# Mutating a minibinder against a bacterial ABM domain-containing protein

Target, an ABM domain-containing protein: MIARTWHGWAANESAASAYVCHFLNQVMPALRSTEGFVGAQVLRANTDGEVEFRVVTYWESMDAVRRFAGPDPEAAVIADDARRALARYDTRVRHHEVLAIPGEGAIERPRPA

Starting binder, 86 residues: SADELAEAVKNASPEEQGEILAELFNEDPELLMRVLERSGGFDELVKRMFDYMIRNHVKYSPENFYKFVDLLAEHDKSSDFGFSNQ

The predicted pose of the binder on its target:
Amino acid sequence: MIARTWHGWAANESAASAYVCHFLNQVMPALRSTEGFVGAQVLRANTDGEVEFRVVTYWESMDAVRRFAGPDPEAAVIADDARRALARYDTRVRHHEVLAIPGEGAIERPRPA
Amino acid sequence: SADELAEAVKNASPEEQGEILAELFNEDPELLMRVLERSGGFDELVKRMFDYMIRNHVKYSPENFYKFVDLLAEHDKSSDFGFSNQ
């Protein structure tokens, strides 16, 4: 399983809200329709008055990533809506092999009381 | 008018605020911006609008989205000199 990591920065809370709306209403459906897409996380932190986003998408293979991103998988896929909502963003992305997921033998799963 | 809509927004529940603002987003983003600036709690109301649009799968044109985010950038510049030295 492959993790594909991208970063973007919104100048303020309202631009951040616009980006999240764009991601959930437009990007996520496109991801879900791509063969080999596994899942996604949209993470945020406040940094120097900006809202930093880290978007991690999970894929079965690099072939699945290429079906989404094209023949240069390290090039970021950024729609015009995202470019407009964000103050800055990565034009390159990184891919990592997923070696472990929490709760698989390393950490006991929470149990109902 | 913007004043009448701003008063309606102030008196509405959070869900009703999201609905009213989402309708304005699709009708007239410039009027929406004026309403937001007069209602108080600007960032909270923008978040409620987009949360409503997400939750209810509200369709919107790219043109309205572009116009609104451009208006957001103008609003931010007028309210935040020296925001970043980057």

The site is mostly helical. Binder helix 4 lies along target residues Glu13 to Leu24, while helix 5 reaches from target Asn12 and Ser14 to a charged patch of Asp80, Asp81 and Arg84.

Every structure and effect described here is computed by a predictive model, not measured. Each design is made from, and compared with, the best so far, called the parent sequence.

## F42I and F50W

F42I with F50W is predicted to bind far more loosely than the parent sequence. Binder Phe42 only grazes target Ser14, whereas Phe50 covers target Ser17, Ala18 and Cys21. The mutant cannot be placed reliably. Tryptophan may be too bulky here, though F42I could also be responsible.

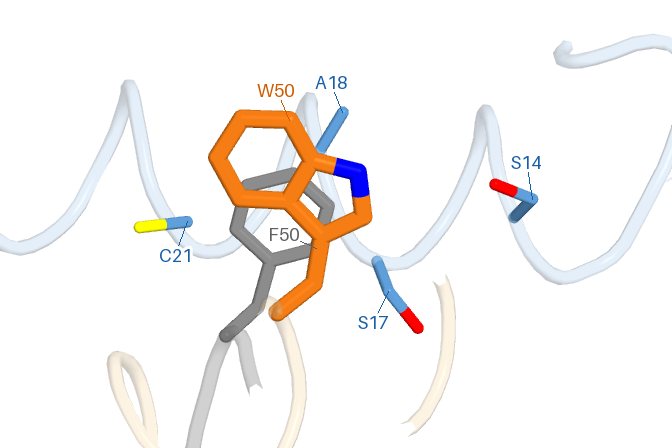
F50W, with the old side chain gray, the new one orange, and target Ser17, Ala18 and Cys21 blue. Throughout, dashed lines are the polar contacts of just the one model drawn; the text follows the consensus of the predictions, so the two can differ.

## F50Y, D70N and D76I

If tested, this design is expected to come out far behind the parent sequence. It adds a hydroxyl to binder Phe50 and removes two carboxylates: Asp70, paired with target Arg84, and Asp76, hydrogen-bonded to target Asn12. No dependable complex emerges, and the three effects cannot be separated.

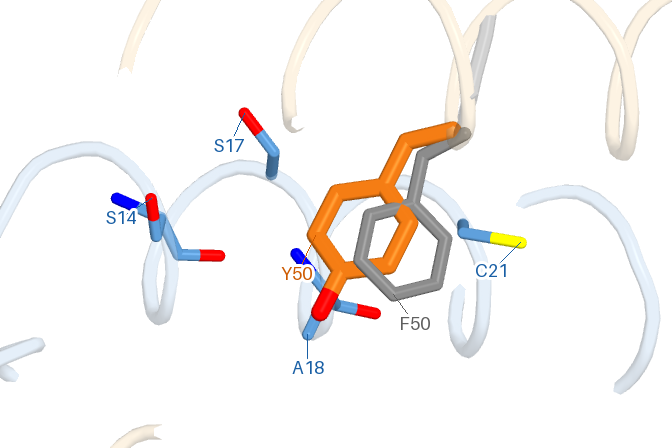
F50Y laid onto the parent pose, near target Ser17, Ala18 and Cys21.

## Y60H and V69T

The prediction is that Y60H with V69T greatly weakens binding. Binder Tyr60 rests on target Cys21, and binder Val69 on target Arg84 and Ala85. More polar replacements may suit this packing poorly, but the mutant's placement is uncertain.

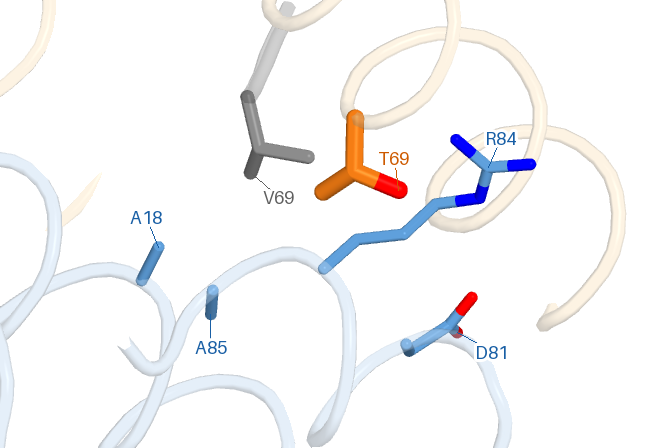
V69T beside target Arg84 and Ala85.

## D43K

With D43K introduced, predicted affinity falls sharply. Binder Asp43 lies against target Glu13 and hydrogen-bonds to Ser14. Lysine might seem a good partner for the glutamate, yet no clear binding mode remains, suggesting that a short hydrogen-bond acceptor matters more.

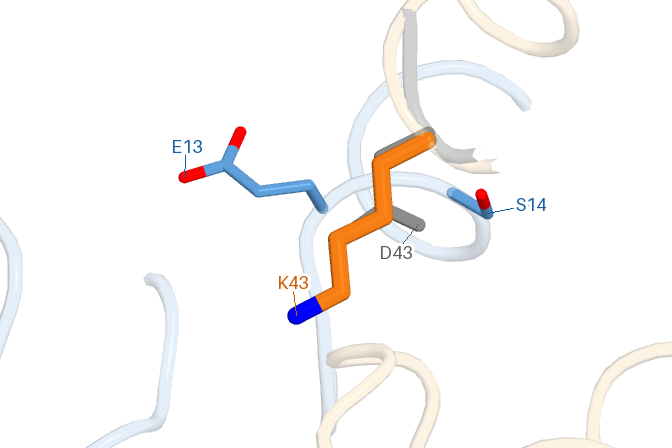
D43K laid onto the parent pose, near target Glu13 and Ser14.

## V46L and F83L

This pair is predicted to bind much more loosely. Binder Val46 sits against target Ser14, while binder Phe83 has no lasting target contact. The longer leucine at 46 may crowd the serine, although there is no reliable pose to confirm it.

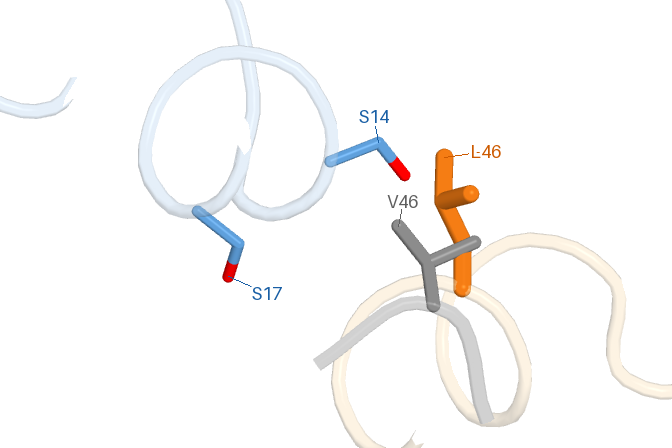
V46L beside target Ser14 and Ser17.

## L72Y

If tested, L72Y is expected to come out behind the parent sequence. Binder Leu72 also meets target Ser14, and the tyrosine mutant has no well-defined placement. An aromatic ring is plausibly too large for this space.

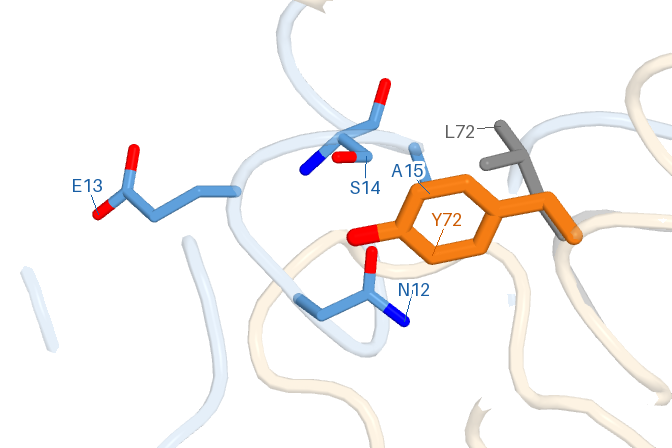
L72Y laid onto the parent pose, near target Asn12, Ser14 and Ala15.

## F42W, F65S and F83N

The prediction is that these mutations greatly weaken binding. Of the three binder phenylalanines, only Phe65 packs substantially against the target, at Ala18, His22 and Asp81. Serine would leave that surface uncovered, which may explain why no convincing complex forms, though the other mutations could contribute.

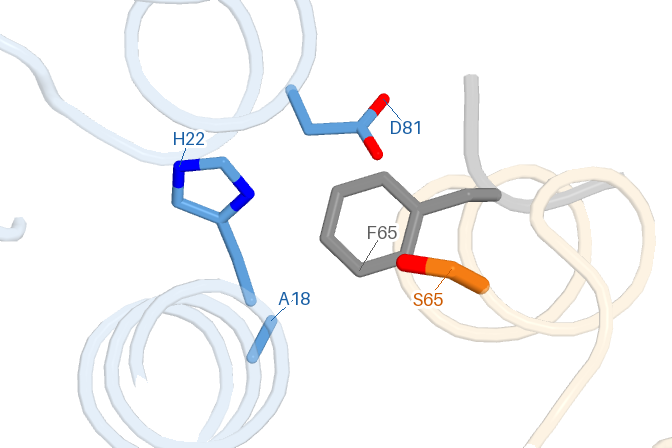
F65S beside target Ala18, His22 and Asp81.

## D70M and F83L

With D70M and F83L introduced, computed affinity drops steeply. Methionine cannot keep binder Asp70's salt bridge to target Arg84, and the pose becomes uncertain. However, F83L has now appeared in two poor designs, so an indirect effect from that binder loop remains possible.

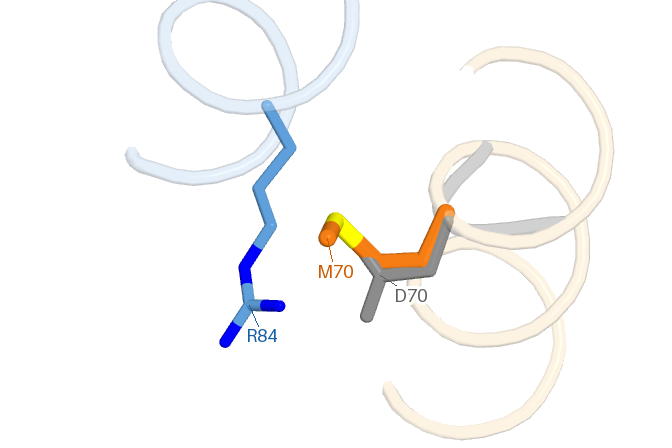
D70M laid onto the parent pose, near target Arg84.

## I54V and F81A

I54V with F81A is predicted to bind more tightly, and this design becomes the parent sequence. Binder Val54 keeps isoleucine's contacts with target Cys21 and Leu24 but loses Val20. Binder position 81 has no stable target contact before or after, so the contacts do not explain the gain.

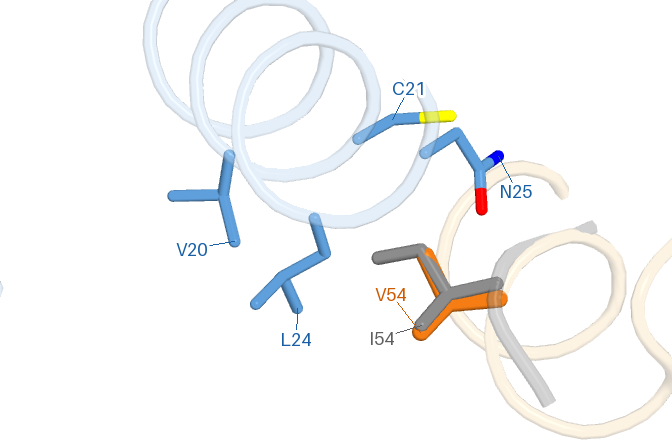
I54V beside target Val20, Cys21 and Leu24.

## L72I

If tested, L72I is expected to come out far ahead, and it is carried forward. Both isomers touch target Ser14, so the gain involves no new partner. Isoleucine branches nearer the backbone and may simply fit this surface better than leucine or tyrosine.

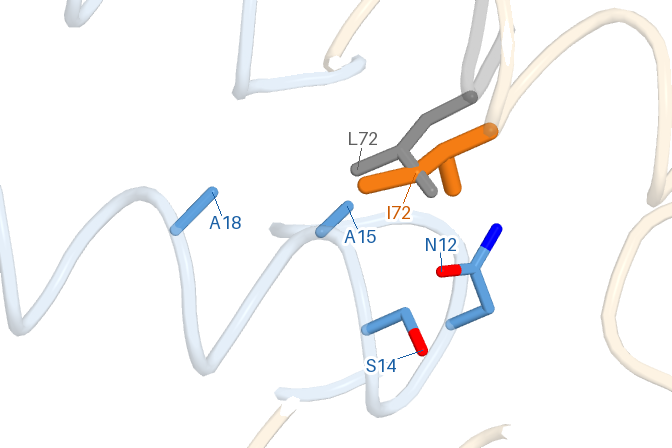
L72I beside target Asn12, Ser14 and Ala15.

## V58Y and I72L

The prediction is that V58Y with I72L greatly weakens binding. Binder Tyr58 brushes target Asn25, where valine had no regular contact, and binder Leu72 still meets target Ser14. Undoing the favorable L72I is the likelier cause.

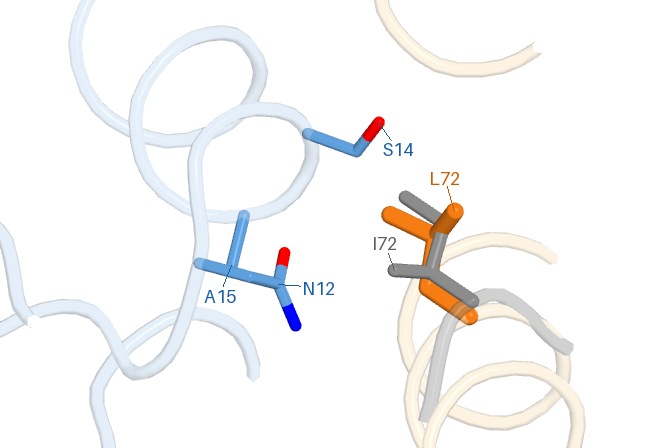
I72L beside target Asn12, Ser14 and Ala15.

## P62S, Y66G and S84K

With these mutations introduced, predicted affinity rises, and all three join the parent sequence. Binder Ser62 gains a hydrogen bond to target Asp81 that proline lacked. Y66G gives up tyrosine's bond to that aspartate and its packing against target Asp80, Asp81 and Arg84, leaving a faint touch on Arg84. Binder position 84 stays out of steady contact. The new bond may compensate for the lost ring, but no mutation can be credited alone.

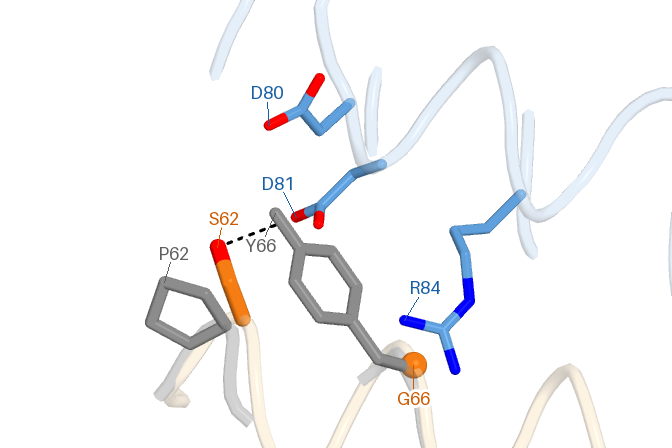
Y66G and P62S beside target Asp80, Asp81 and Arg84.

## F50T and K67E

This pair is probably indistinguishable from the parent sequence in predicted binding, and is not kept. Binder Thr50 retains target Ser17 and Cys21 but loses Ala18, while binder Met53 gains contact with Cys21, perhaps compensating. Binder position 67 engages the target in neither form.

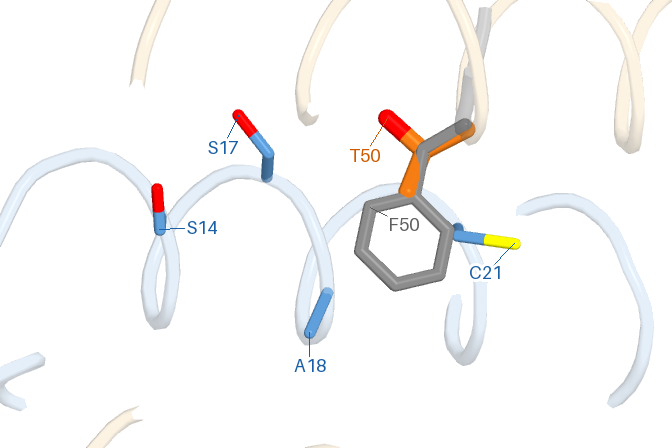
F50T beside target Ser17, Ala18 and Cys21.

## G66E

If tested, G66E is expected to come out level, so glycine stays. Where glycine only skims target Arg84, glutamate packs against it and forms a salt bridge, but also approaches target Asp80 and Asp81. Attraction and repulsion plausibly cancel.

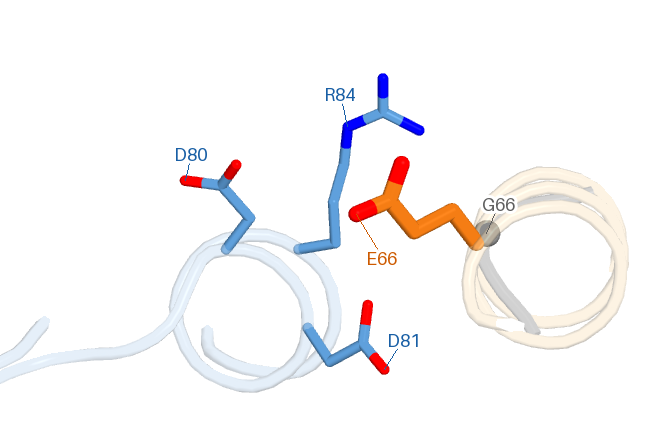
G66E beside target Asp80, Asp81 and Arg84.

## V46Y and S62N

The prediction is that V46Y with S62N severely weakens binding. No trustworthy pose remains. Tyrosine, like leucine before it, may be too large against target Ser14, and asparagine may disturb the hydrogen bond from binder position 62 to target Asp81.

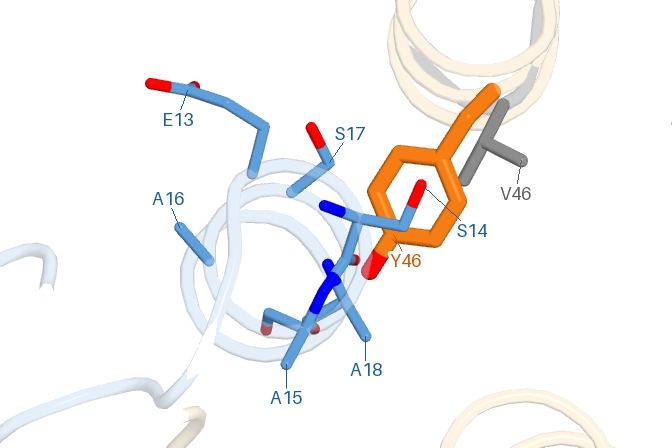
V46Y laid onto the parent pose, near target Glu13, Ser14 and Ser17.

## V54I

With V54I introduced, computed affinity holds steady, and valine is retained. Isoleucine regains target Val20 alongside Cys21 and Leu24, to no evident benefit. This hints that F81A contributed to the earlier gain, although the surrounding sequence has since changed.

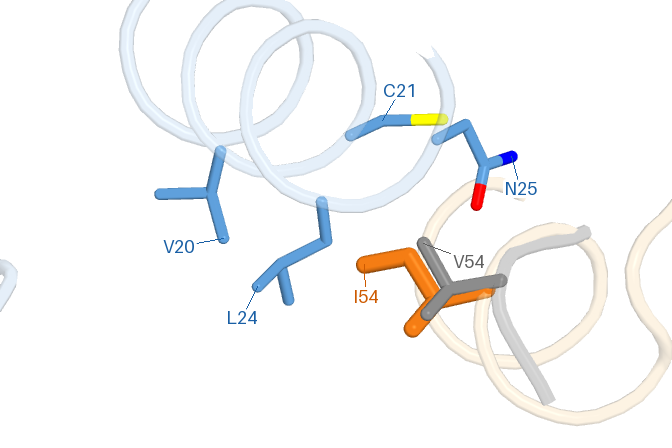
V54I beside target Val20, Cys21 and Leu24.

## D43T and V69Q

D43T with V69Q is predicted to bind far more loosely. The binder loses the carboxylate bonded to target Ser14 and puts a longer, polar side chain where valine met target Arg84 and Ala85. Either could explain the lack of a settled pose.

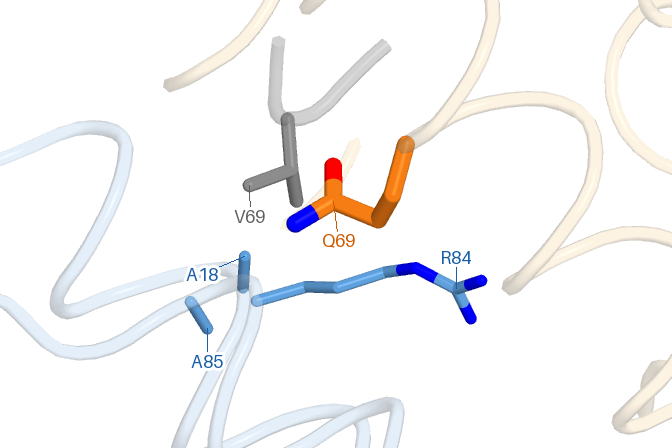
V69Q beside target Ala18, Arg84 and Ala85.

## K47L, F50Y and D70E

If tested, this design is expected to fall far behind. Binder Tyr50 keeps phenylalanine's partners, and Leu47 grazes target Glu13 as well as the Ser17 that lysine brushed. Binder position 70 now lacks a stable contact in parent and mutant alike.

Elsewhere, binder Met53 gains packing on target Cys21 and a backbone hydrogen bond to Asn25, but binder Asp43 and Val46 lose their hold on the target's Glu13 and Ser14 region. That loss probably outweighs the gains, though it cannot be traced to one mutation.

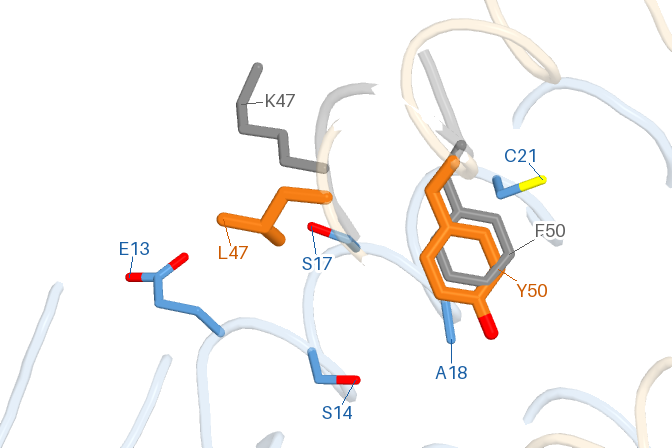
F50Y and K47L beside target Glu13, Ser17, Ala18 and Cys21.

## The resulting binder and what the target favors

The best design carries I54V, P62S, Y66G, L72I, F81A and S84K. It has a confidently modelled interface and is predicted to bind far better than the starting binder.

Final sequence: SADELAEAVKNASPEEQGEILAELFNEDPELLMRVLERSGGFDELVKRMFDYMVRNHVKYSSENFGKFVDLIAEHDKSSDAGFKNQ

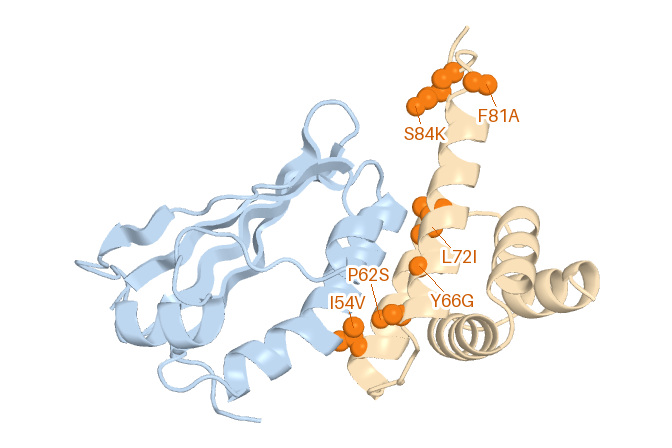
The final complex, with the target pale blue, the binder pale orange and the mutated side chains as orange spheres.

The predictions favor a close fit around target Ser14: a short hydrogen-bond acceptor at binder position 43 (Asp) and compact β-branched side chains at 46 (Val) and 72 (Ile). Single mutations support Asp43 and Ile72 most directly. Nearby, binder Asp76 hydrogen-bonds to target Asn12.

Binder Phe50, Val54 and Tyr60 pack around target Cys21. Position 54 accepts valine or isoleucine, and 50 tolerates threonine, at least alongside K67E. Toward target Asp81 and Ala85, the favored binder has an aromatic ring at 65, a small hydrophobic residue at 69 and a short hydrogen-bond donor at 62, and needs no salt bridge to target Arg84.

The predictions argue against lysine at binder position 43 and tyrosine at 72. Less certainly, because those mutations came in combinations, they disfavor extra bulk at 46 or 50 and polar side chains at 65 or 69.